Researcher: The target is a YdhG-like domain-containing protein, or possibly one domain of it. Its site spans strands, neighbouring loops and the N-terminus.

Target sequence: MAQRYDTVDEYVASFPVEVQVKLQAMRATVRAAAPAAVELISYGMPTYKLHGRALVHFAGWTSYLSLYPTPAEDGTDGALERELRPYRATKATARFPLDRELPLPLVARIVEALLRQREDGLGS

Starting nanobody, numbered sequentially along its chain: DVQLVESGGGLVQPGGSLRLSCAASESISDDDISAWYRQGPGEQRELVAVIISDGIGFYADSVKGRFTISRDNAKNMVYLLMSNLRPEDTAVYYCNRDDEGPWGQGTQVTVSS

Structure prediction before any mutation:
Amino acid sequence: MAQRYDTVDEYVASFPVEVQVKLQAMRATVRAAAPAAVELISYGMPTYKLHGRALVHFAGWTSYLSLYPTPAEDGTDGALERELRPYRATKATARFPLDRELPLPLVARIVEALLRQREDGLGS
Amino acid sequence: DVQLVESGGGLVQPGGSLRLSCAASESISDDDISAWYRQGPGEQRELVAVIISDGIGFYADSVKGRFTISRDNAKNMVYLLMSNLRPEDTAVYYCNRDDEGPWGQGTQVTVSS
């Protein structure tokens, strides 16, 4: 597979310096929340696979960073959903504007919820 | 098993347009990623366009501004509208929901004067 970037380091380096800082913060947060996941580039964006299946992706855009997928609304507790809802762009995508501070604790909680939902779905 | 069938390729002159279609055997949901890839003669398969939510697109630099990915979840269809085609767009085009495969037969696009 020919890809524009082979590593997340190369991907991040392709952005303006101020965006790189935010991408690295998101990267560090996702890695800390899912330390068993393998980091790679998939679909042209940073991807974290757990047990051979993608858990979460993030990407940089002109005015925001995106995180995909978000936890299913009916599978999250009310507190997490209330914090996440302002950032939901679609049912499965969150967008975090670059013109303000990233809500890194929320990002960590999202990844933790995805891990729990992965575990809860093992029986089917 | 999801079956993906590409269609809509053909021979077209430079500057022309084609719309490629990808029929999925199972429902496409908001959680699905759909993508178009292409493989030119003697080249590795490359990512062309990605749709990762309702209408969010992502494009290779070589096709940006000329190609549009879209999907219709009600019809289980993914599309690639290609305009202002160039000879270097000649390739077999594949749709996929996983960049590791399995791959279908693809649909041949040939841009030649």
């Amino acid at each position: 597979m020919a890809q524009r970037y082979d590593t997340v380091d190369e991907y991040v380096a392709s952005f303006p310096v101020e965006v790189q800082v935010k991408l690295q913060a998101m990267r560090a947060t996702v890695r800390a929340a899912a330390p068993a996941a393998v980091e790679l580039i998939s679909y042209g964006m940073p991807t974290y696979k757990l047990h051979g299946r993608a858990l979460v992706h993030f990407a940089g855009w002109t005015s925001y960073l995106s995180l995909y997928p978000t936890p299913a609304e009916d599978g999250t507790d009310g507190a997490l959903e209330r914090e996440l809802r302002p950032y939901r762009a679609t049912k499965a995508t969150a967008r975090f504007p670059l013109d303000r501070e990233l809500p890194l604790p929320l990002v960590a909680r999202i990844v933790e919820a995805l891990l729990r939902q992965r575990e809860d779905g093992l029986g089917s | 098993d999801v079956q993906l069938v590409e269609s809509g390729g053909g021979l077209v002159q430079p500057g022309g347009s084609l719309r490629l279609s990808c029929a999925a055997s199972e429902s496409i949901s908001d959680d699905d990623i759909s993508a178009w890839y292409r493989q030119g003669p003697g080249e590795q398969r490359e990512l062309v366009a990605v749709i990762i939510s309702d209408g969010i697109g992502f494009y290779a630099d070589s096709v940006k501004g000329r190609f549009t990915i879209s999907r219709d979840n009600a019809k289980n269809m993914v599309y690639l509208l290609m305009s202002n085609l160039r000879p270097e767009d000649t390739a077999v085009y594949y749709c996929n929901r996983d960049d590791e495969g399995p791959w279908g037969q693809g649909t041949q696009v040939t841009v030649s004067s």

Modeller: All structures and binding outcomes here are computed, with nothing measured. Each design is compared with the incumbent, the best so far.

Researcher: In the nanobody's CDR3, E100 forms a salt bridge with target K49. What does E100D do?

Modeller: Predicted binding is essentially unchanged, so E100 stays. The shorter aspartate finds no lasting partner, suggesting the bridge contributes little.

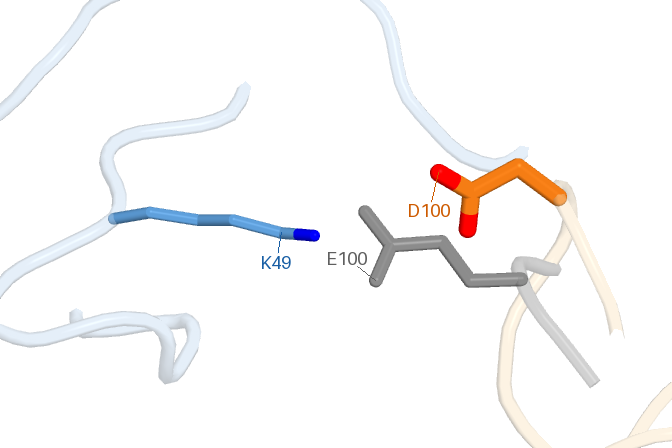
E100D near K49, with the old side chain gray, the new one orange and target residues blue. Each close-up shows one of several predicted models, with close polar atoms joined by dashes; the description keeps to bonds found in a majority of the models.

Researcher: CDR1's I33 rests against target Y43, H57 and Y68. What about I33V with E100M, which removes the charge facing K49?

Modeller: Predicted binding is weaker, with no reliable placement. Valine may underfill that aromatic patch, but either replacement could be responsible.

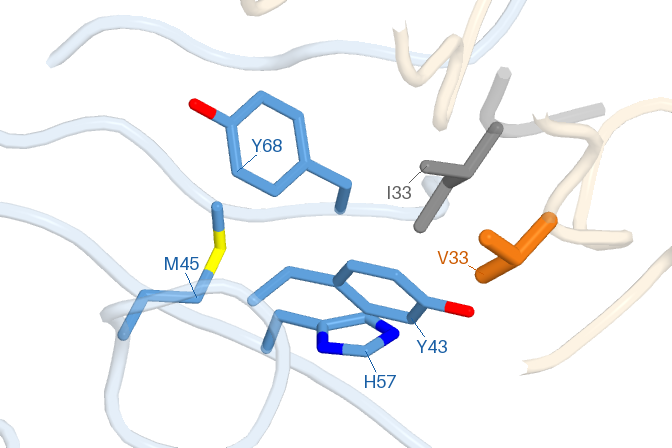
I33V beside target Y43, M45, H57 and Y68.

Researcher: D98 makes a backbone hydrogen bond to target Y43. And D98L?

Modeller: It gives weaker predicted binding and an uncertain pose. Leucine retains the backbone atoms, so aspartate may help shape CDR3.

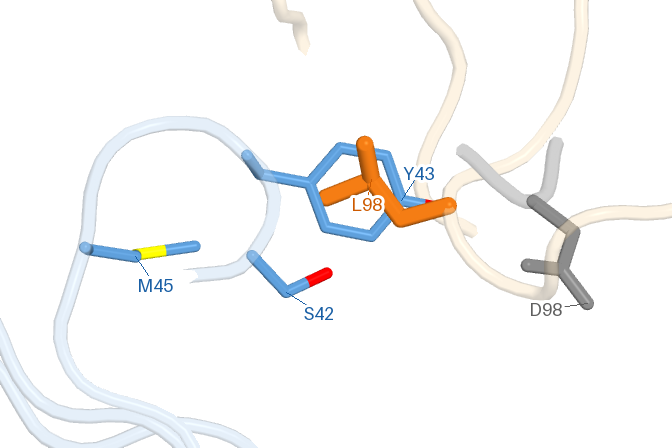
D98L near target S42, Y43 and M45.

Researcher: I33 and CDR2's V50 both touch target Y43. How do I33M and V50Q fare?

Modeller: The pair is predicted to bind more weakly and docks unconvincingly. Flexible methionine or polar glutamine may fit the ring poorly.

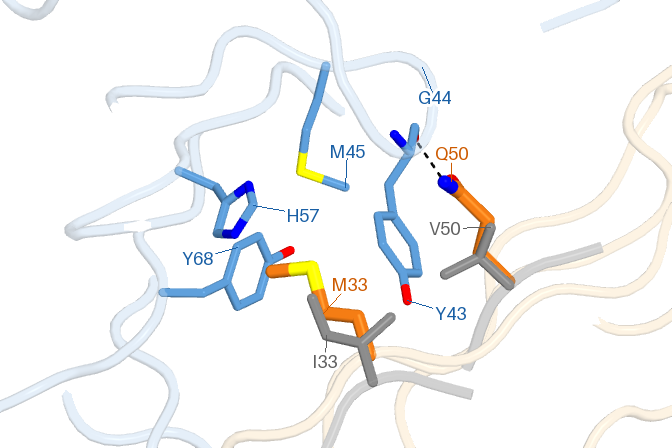
I33M and V50Q around target Y43, H57 and Y68.

Researcher: D99 hydrogen-bonds to target S42. What happens with D99G?

Modeller: Predicted binding weakens, and the pose becomes doubtful. Glycine removes the bonding side chain and may loosen the loop.

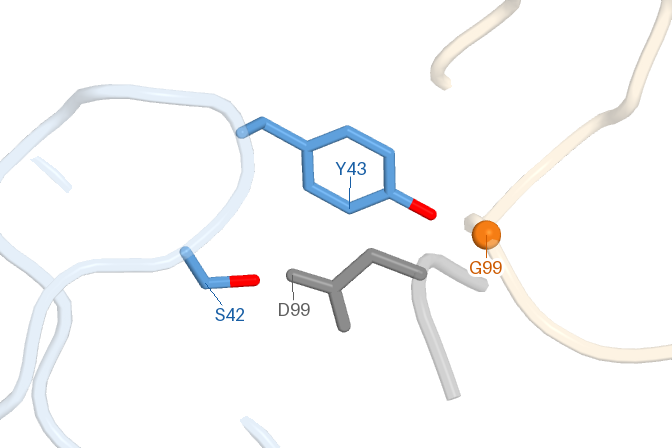
D99G near target S42 and Y43.

Researcher: CDR2's F58 lies against target G44. What about F58I?

Modeller: Weaker binding is predicted, without a dependable pose. A flat ring may cover glycine's exposed backbone better than a branched chain.

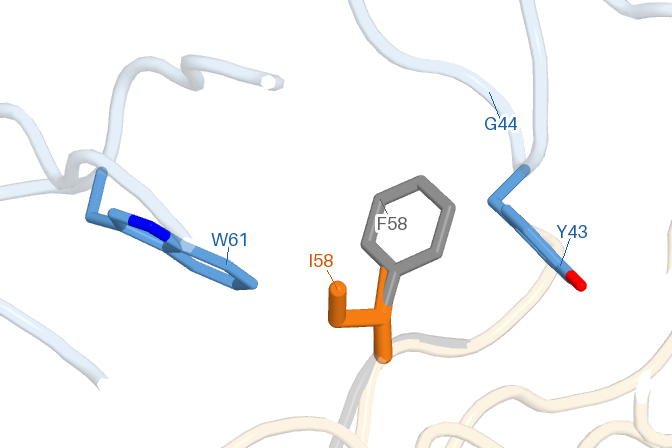
F58I near target Y43, G44 and W61.

Researcher: D31 and D98 make backbone hydrogen bonds to target Y68 and Y43, respectively. And D31Y with D98Y?

Modeller: Predicted binding is weaker, and the placement unclear. Losing D98 may suffice, as before, so D31Y cannot be judged separately.

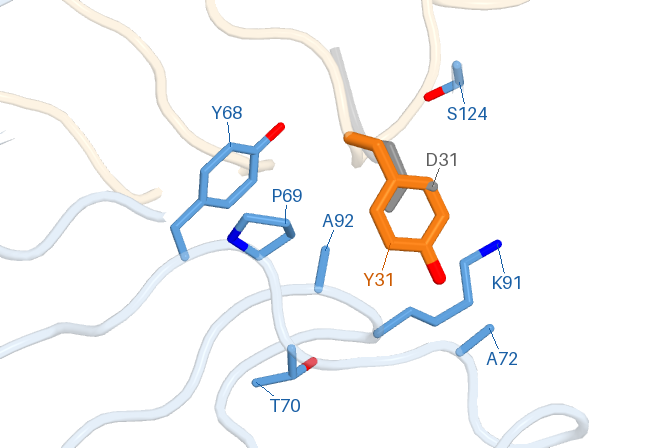
D31Y near target Y68, P69 and K91.

Researcher: D32 also makes a backbone hydrogen bond to target Y68. What does D32L do?

Modeller: Predicted binding is stronger, making this the incumbent. Leucine nestles against target Y68 and P69. Covering those rings apparently outweighs losing the nanobody's D31 and I33 contacts with Y68 and its S53 hydrogen bond to target T90.

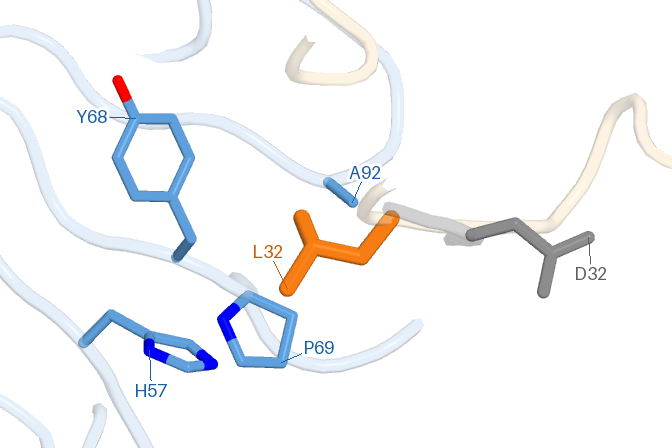
D32L beside target Y68 and P69.

Researcher: CDR2's I56 leans on target W61. How does I56D fare?

Modeller: Much stronger binding is predicted, and the replacement is carried forward. Aspartate still touches W61, contacts and hydrogen-bonds to target Y64, and forms a salt bridge with target R95. A hydroxyl and a positive charge probably offer partners that isoleucine cannot use. The nanobody's I33 and I52 also gain contact with target M45.

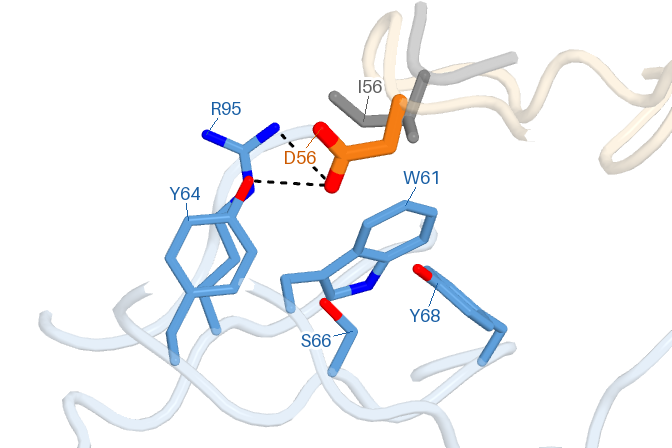
I56D among target W61, Y64, Y68 and R95.

Researcher: S53 grazes target T90 and T93, while D54 touches T93 and forms a salt bridge with target R95. What about S53A with D54W?

Modeller: Together they make predicted binding weaker. Alanine still grazes the threonines, but tryptophan only brushes target K91, and the bridge from nanobody D30 to K91 disappears. Lost charge pairing may contribute, though neither replacement is isolated.

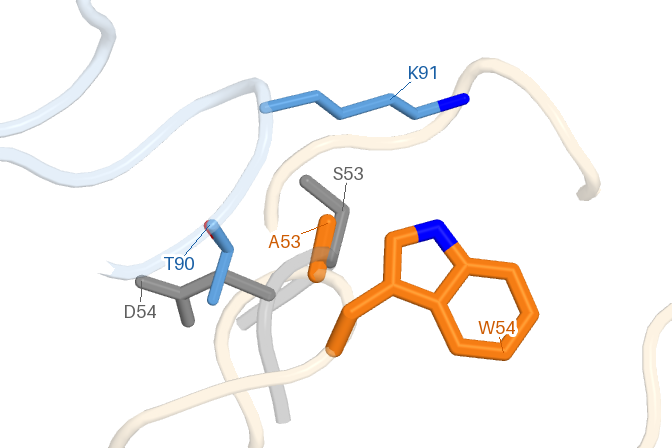
S53A and D54W near target T90 and K91.

Researcher: D30 pairs with target K91, and D99 hydrogen-bonds to target S42. And D30G with D99S?

Modeller: Predicted binding is far weaker. Neither new residue holds a contact, and nanobody D98 loses its backbone bond to target Y43. Removing polar anchors from both loops plausibly loosens the interface, though their shares are unknown.

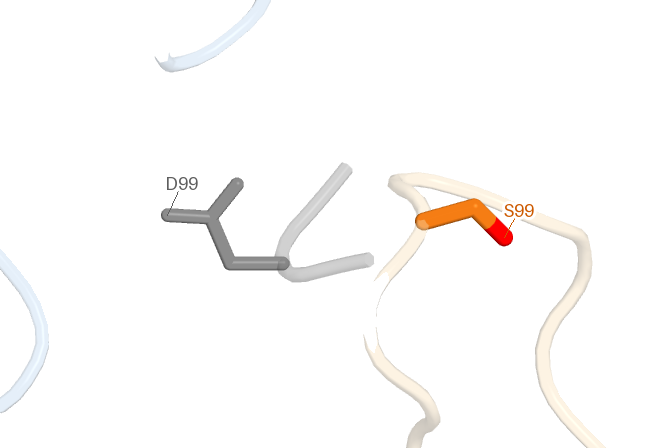
D99S, with no target residue close enough to draw.

Researcher: In the incumbent, F58 touches target Y43, G44, M45 and W61. What does F58N do?

Modeller: The design has much weaker predicted binding. Asparagine keeps only W61, probably being too small and polar to cover this surface.

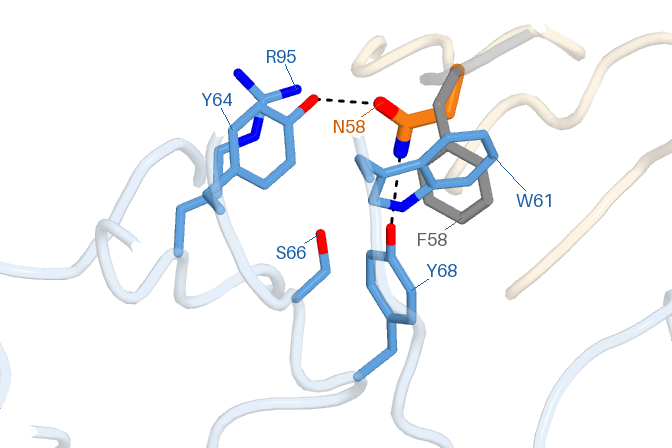
F58N near target W61, Y64 and Y68.

Researcher: And F58R, putting a longer side chain on that same patch?

Modeller: Predicted binding is weaker. Arginine also keeps only W61, so length seems no substitute for the ring. As with asparagine, nanobody D30 loses target K91, and D56 no longer lies against target Y64.

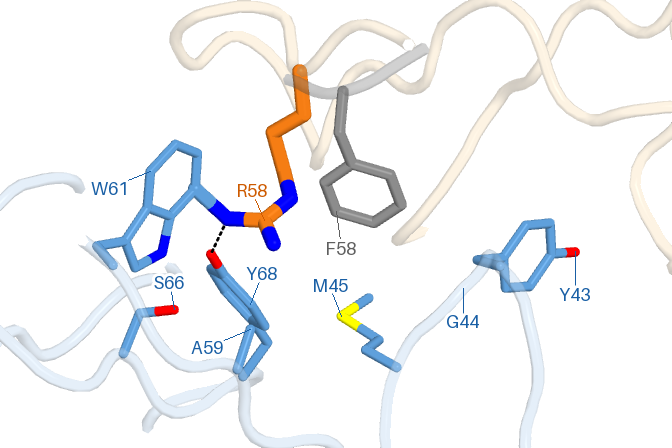
F58R near target Y43, G44, M45 and W61.

Researcher: I33 now touches target Y43, M45 and H57. What about I33S alone?

Modeller: Far weaker binding is predicted. Serine touches and hydrogen-bonds to Y43, but the nanobody shifts and its L32 leaves target Y68 and P69. Isoleucine's nonpolar shape probably helps seat CDR1.

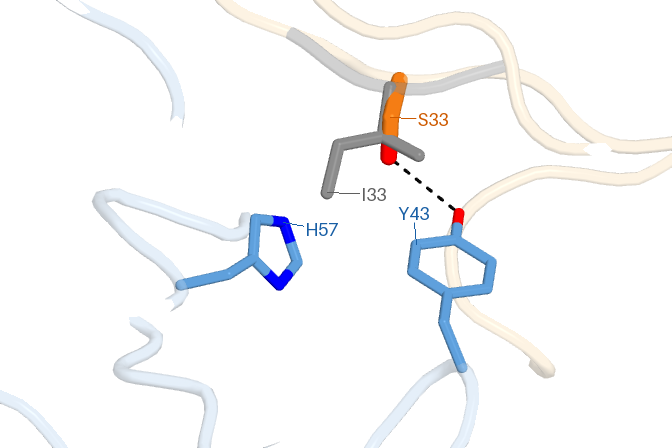
I33S beside target Y43 and H57.

Researcher: G57 skims target W61. How does G57S fare with I33T, on the Y43, M45 and H57 patch?

Modeller: Predicted binding becomes much weaker, with no trustworthy pose. This fits a preference for isoleucine at 33, although G57S may contribute.

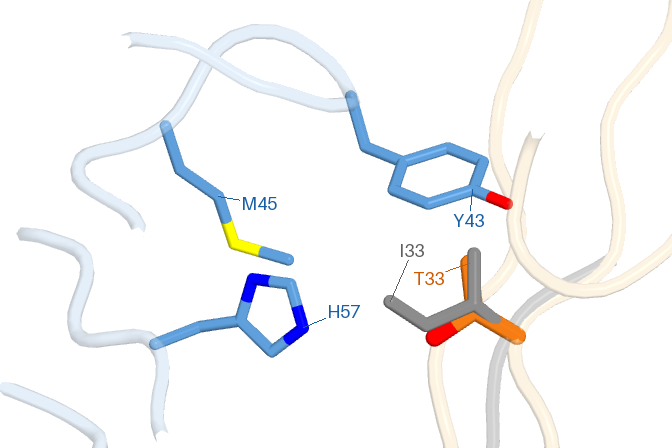
I33T near target Y43, M45 and H57.

Researcher: G55 has no lasting target contact, and G57 skims target W61. What about G55V with G57I?

Modeller: Predicted binding is stronger, and both join the incumbent. Valine settles against target T90 and T93, while isoleucine still only skims W61. Nanobody S53 gains hydrogen bonds to those threonines and D56 gains one to target Y68, although D54 loses its bridge to target R95. Added packing or a stiffer CDR2 could explain it, but neither replacement earns sole credit.

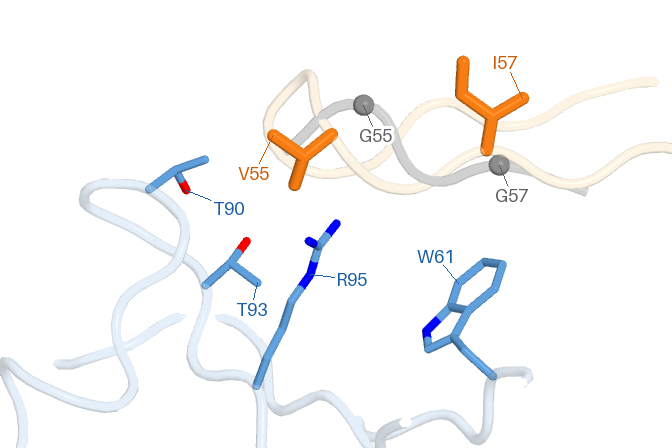
G55V and G57I near target W61, T90, T93 and R95.

Researcher: L32 covers target Y68 and P69, while F58 now just brushes target W61. And L32D with F58K?

Modeller: Weaker binding is predicted. Lysine lies against W61, but aspartate finds no steady partner, and framework Y37 and R45 release the target's N-terminus. Both replacements remove nonpolar groups favored earlier, so both may contribute.

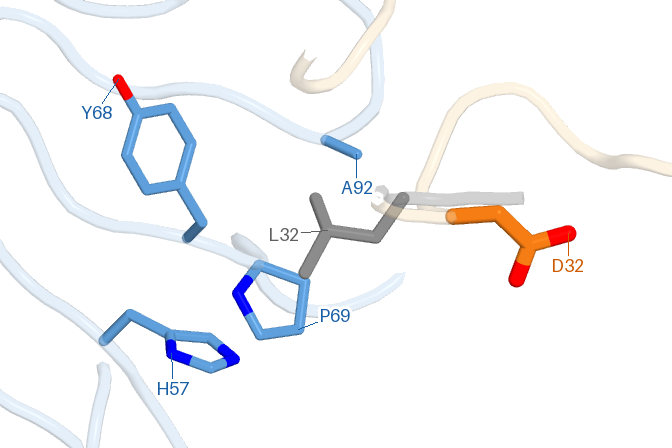
L32D near target H57, Y68 and P69.

Researcher: In this incumbent, E100 only grazes target S42. What does E100D do here?

Modeller: Predicted binding stays about level, and the incumbent stands. Aspartate now forms a salt bridge with target K49, again suggesting that this pairing matters little.

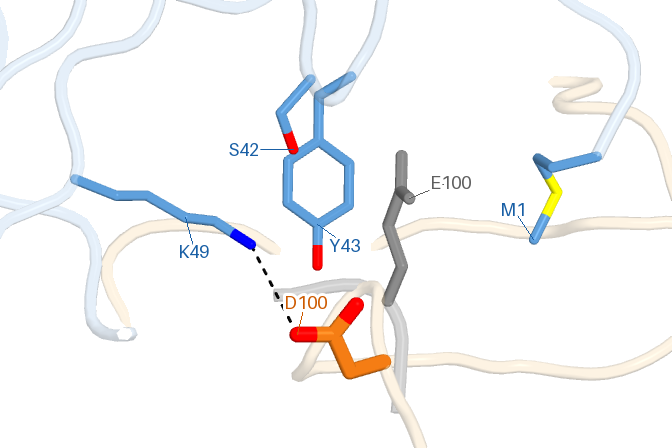
E100D near target S42, Y43 and K49.

Researcher: I52 touches target M45 and Y68. D56 contacts target W61, hydrogen-bonds to Y64 and Y68, and pairs with R95. What about I52G with D56Y?

Modeller: Predicted binding is far weaker. Glycine holds no contact, and tyrosine rests on M45 instead of aspartate's partners. Losing both packing and a polar network probably explains it, in unknown proportions.

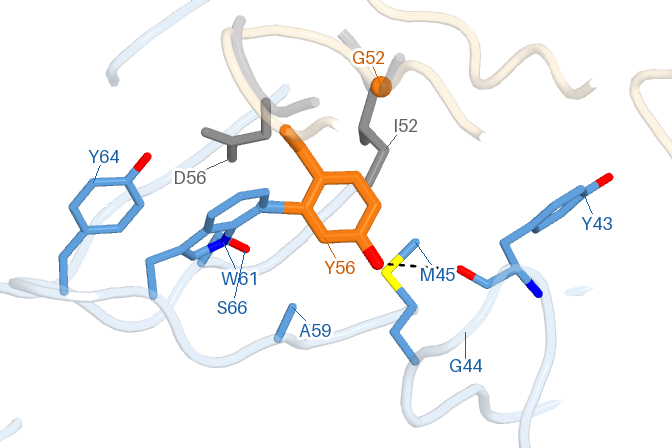
I52G and D56Y near target M45, W61 and Y64.

Researcher: Which design is best overall?

Modeller: The one carrying D32L, G55V, I56D and G57I. Its predicted binding is much stronger than the starting design's, and its interface is confidently modelled.

Final sequence: DVQLVESGGGLVQPGGSLRLSCAASESISDDLISAWYRQGPGEQRELVAVIISDVDIFYADSVKGRFTISRDNAKNMVYLLMSNLRPEDTAVYYCNRDDEGPWGQGTQVTVSS

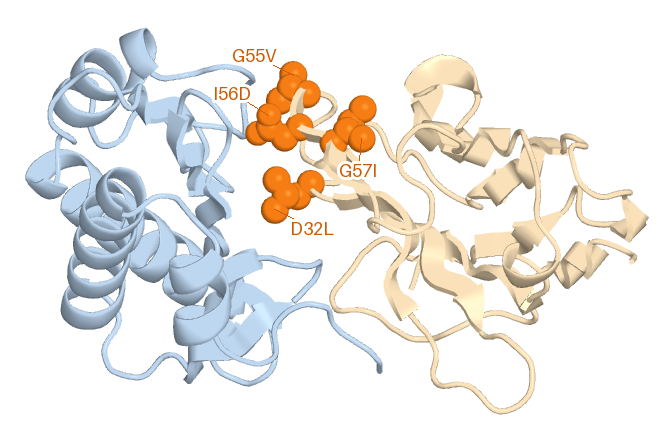
The final complex, with the target pale blue, the nanobody pale orange and changed side chains as orange spheres.

Researcher: What does this target want from a binder?

Modeller: The predictions favor nonpolar side chains around target Y43, supplied by nanobody I33, A35, Y37, L47 and V50, with I33 the best supported. They favor leucine at 32 against target Y68 and P69, and aspartate at 56 to engage target Y64, Y68 and R95. Nanobody I52 covers target M45, and V55 with I57 is favored as a pair, placing valine beside target T90 and T93.

They also favor keeping F58, though its faint final contact does not explain why, and both D98 and D99, whose backbones bond to target Y43. Nanobody D30 pairs with target K91, and the framework holds the target's N-terminus. Avoid small polar residues at 33, losing the ring at 58, or stripping the aspartates from 56, 98 and 99. Either acidic residue serves at 100, where a salt bridge alone brings no clear predicted gain.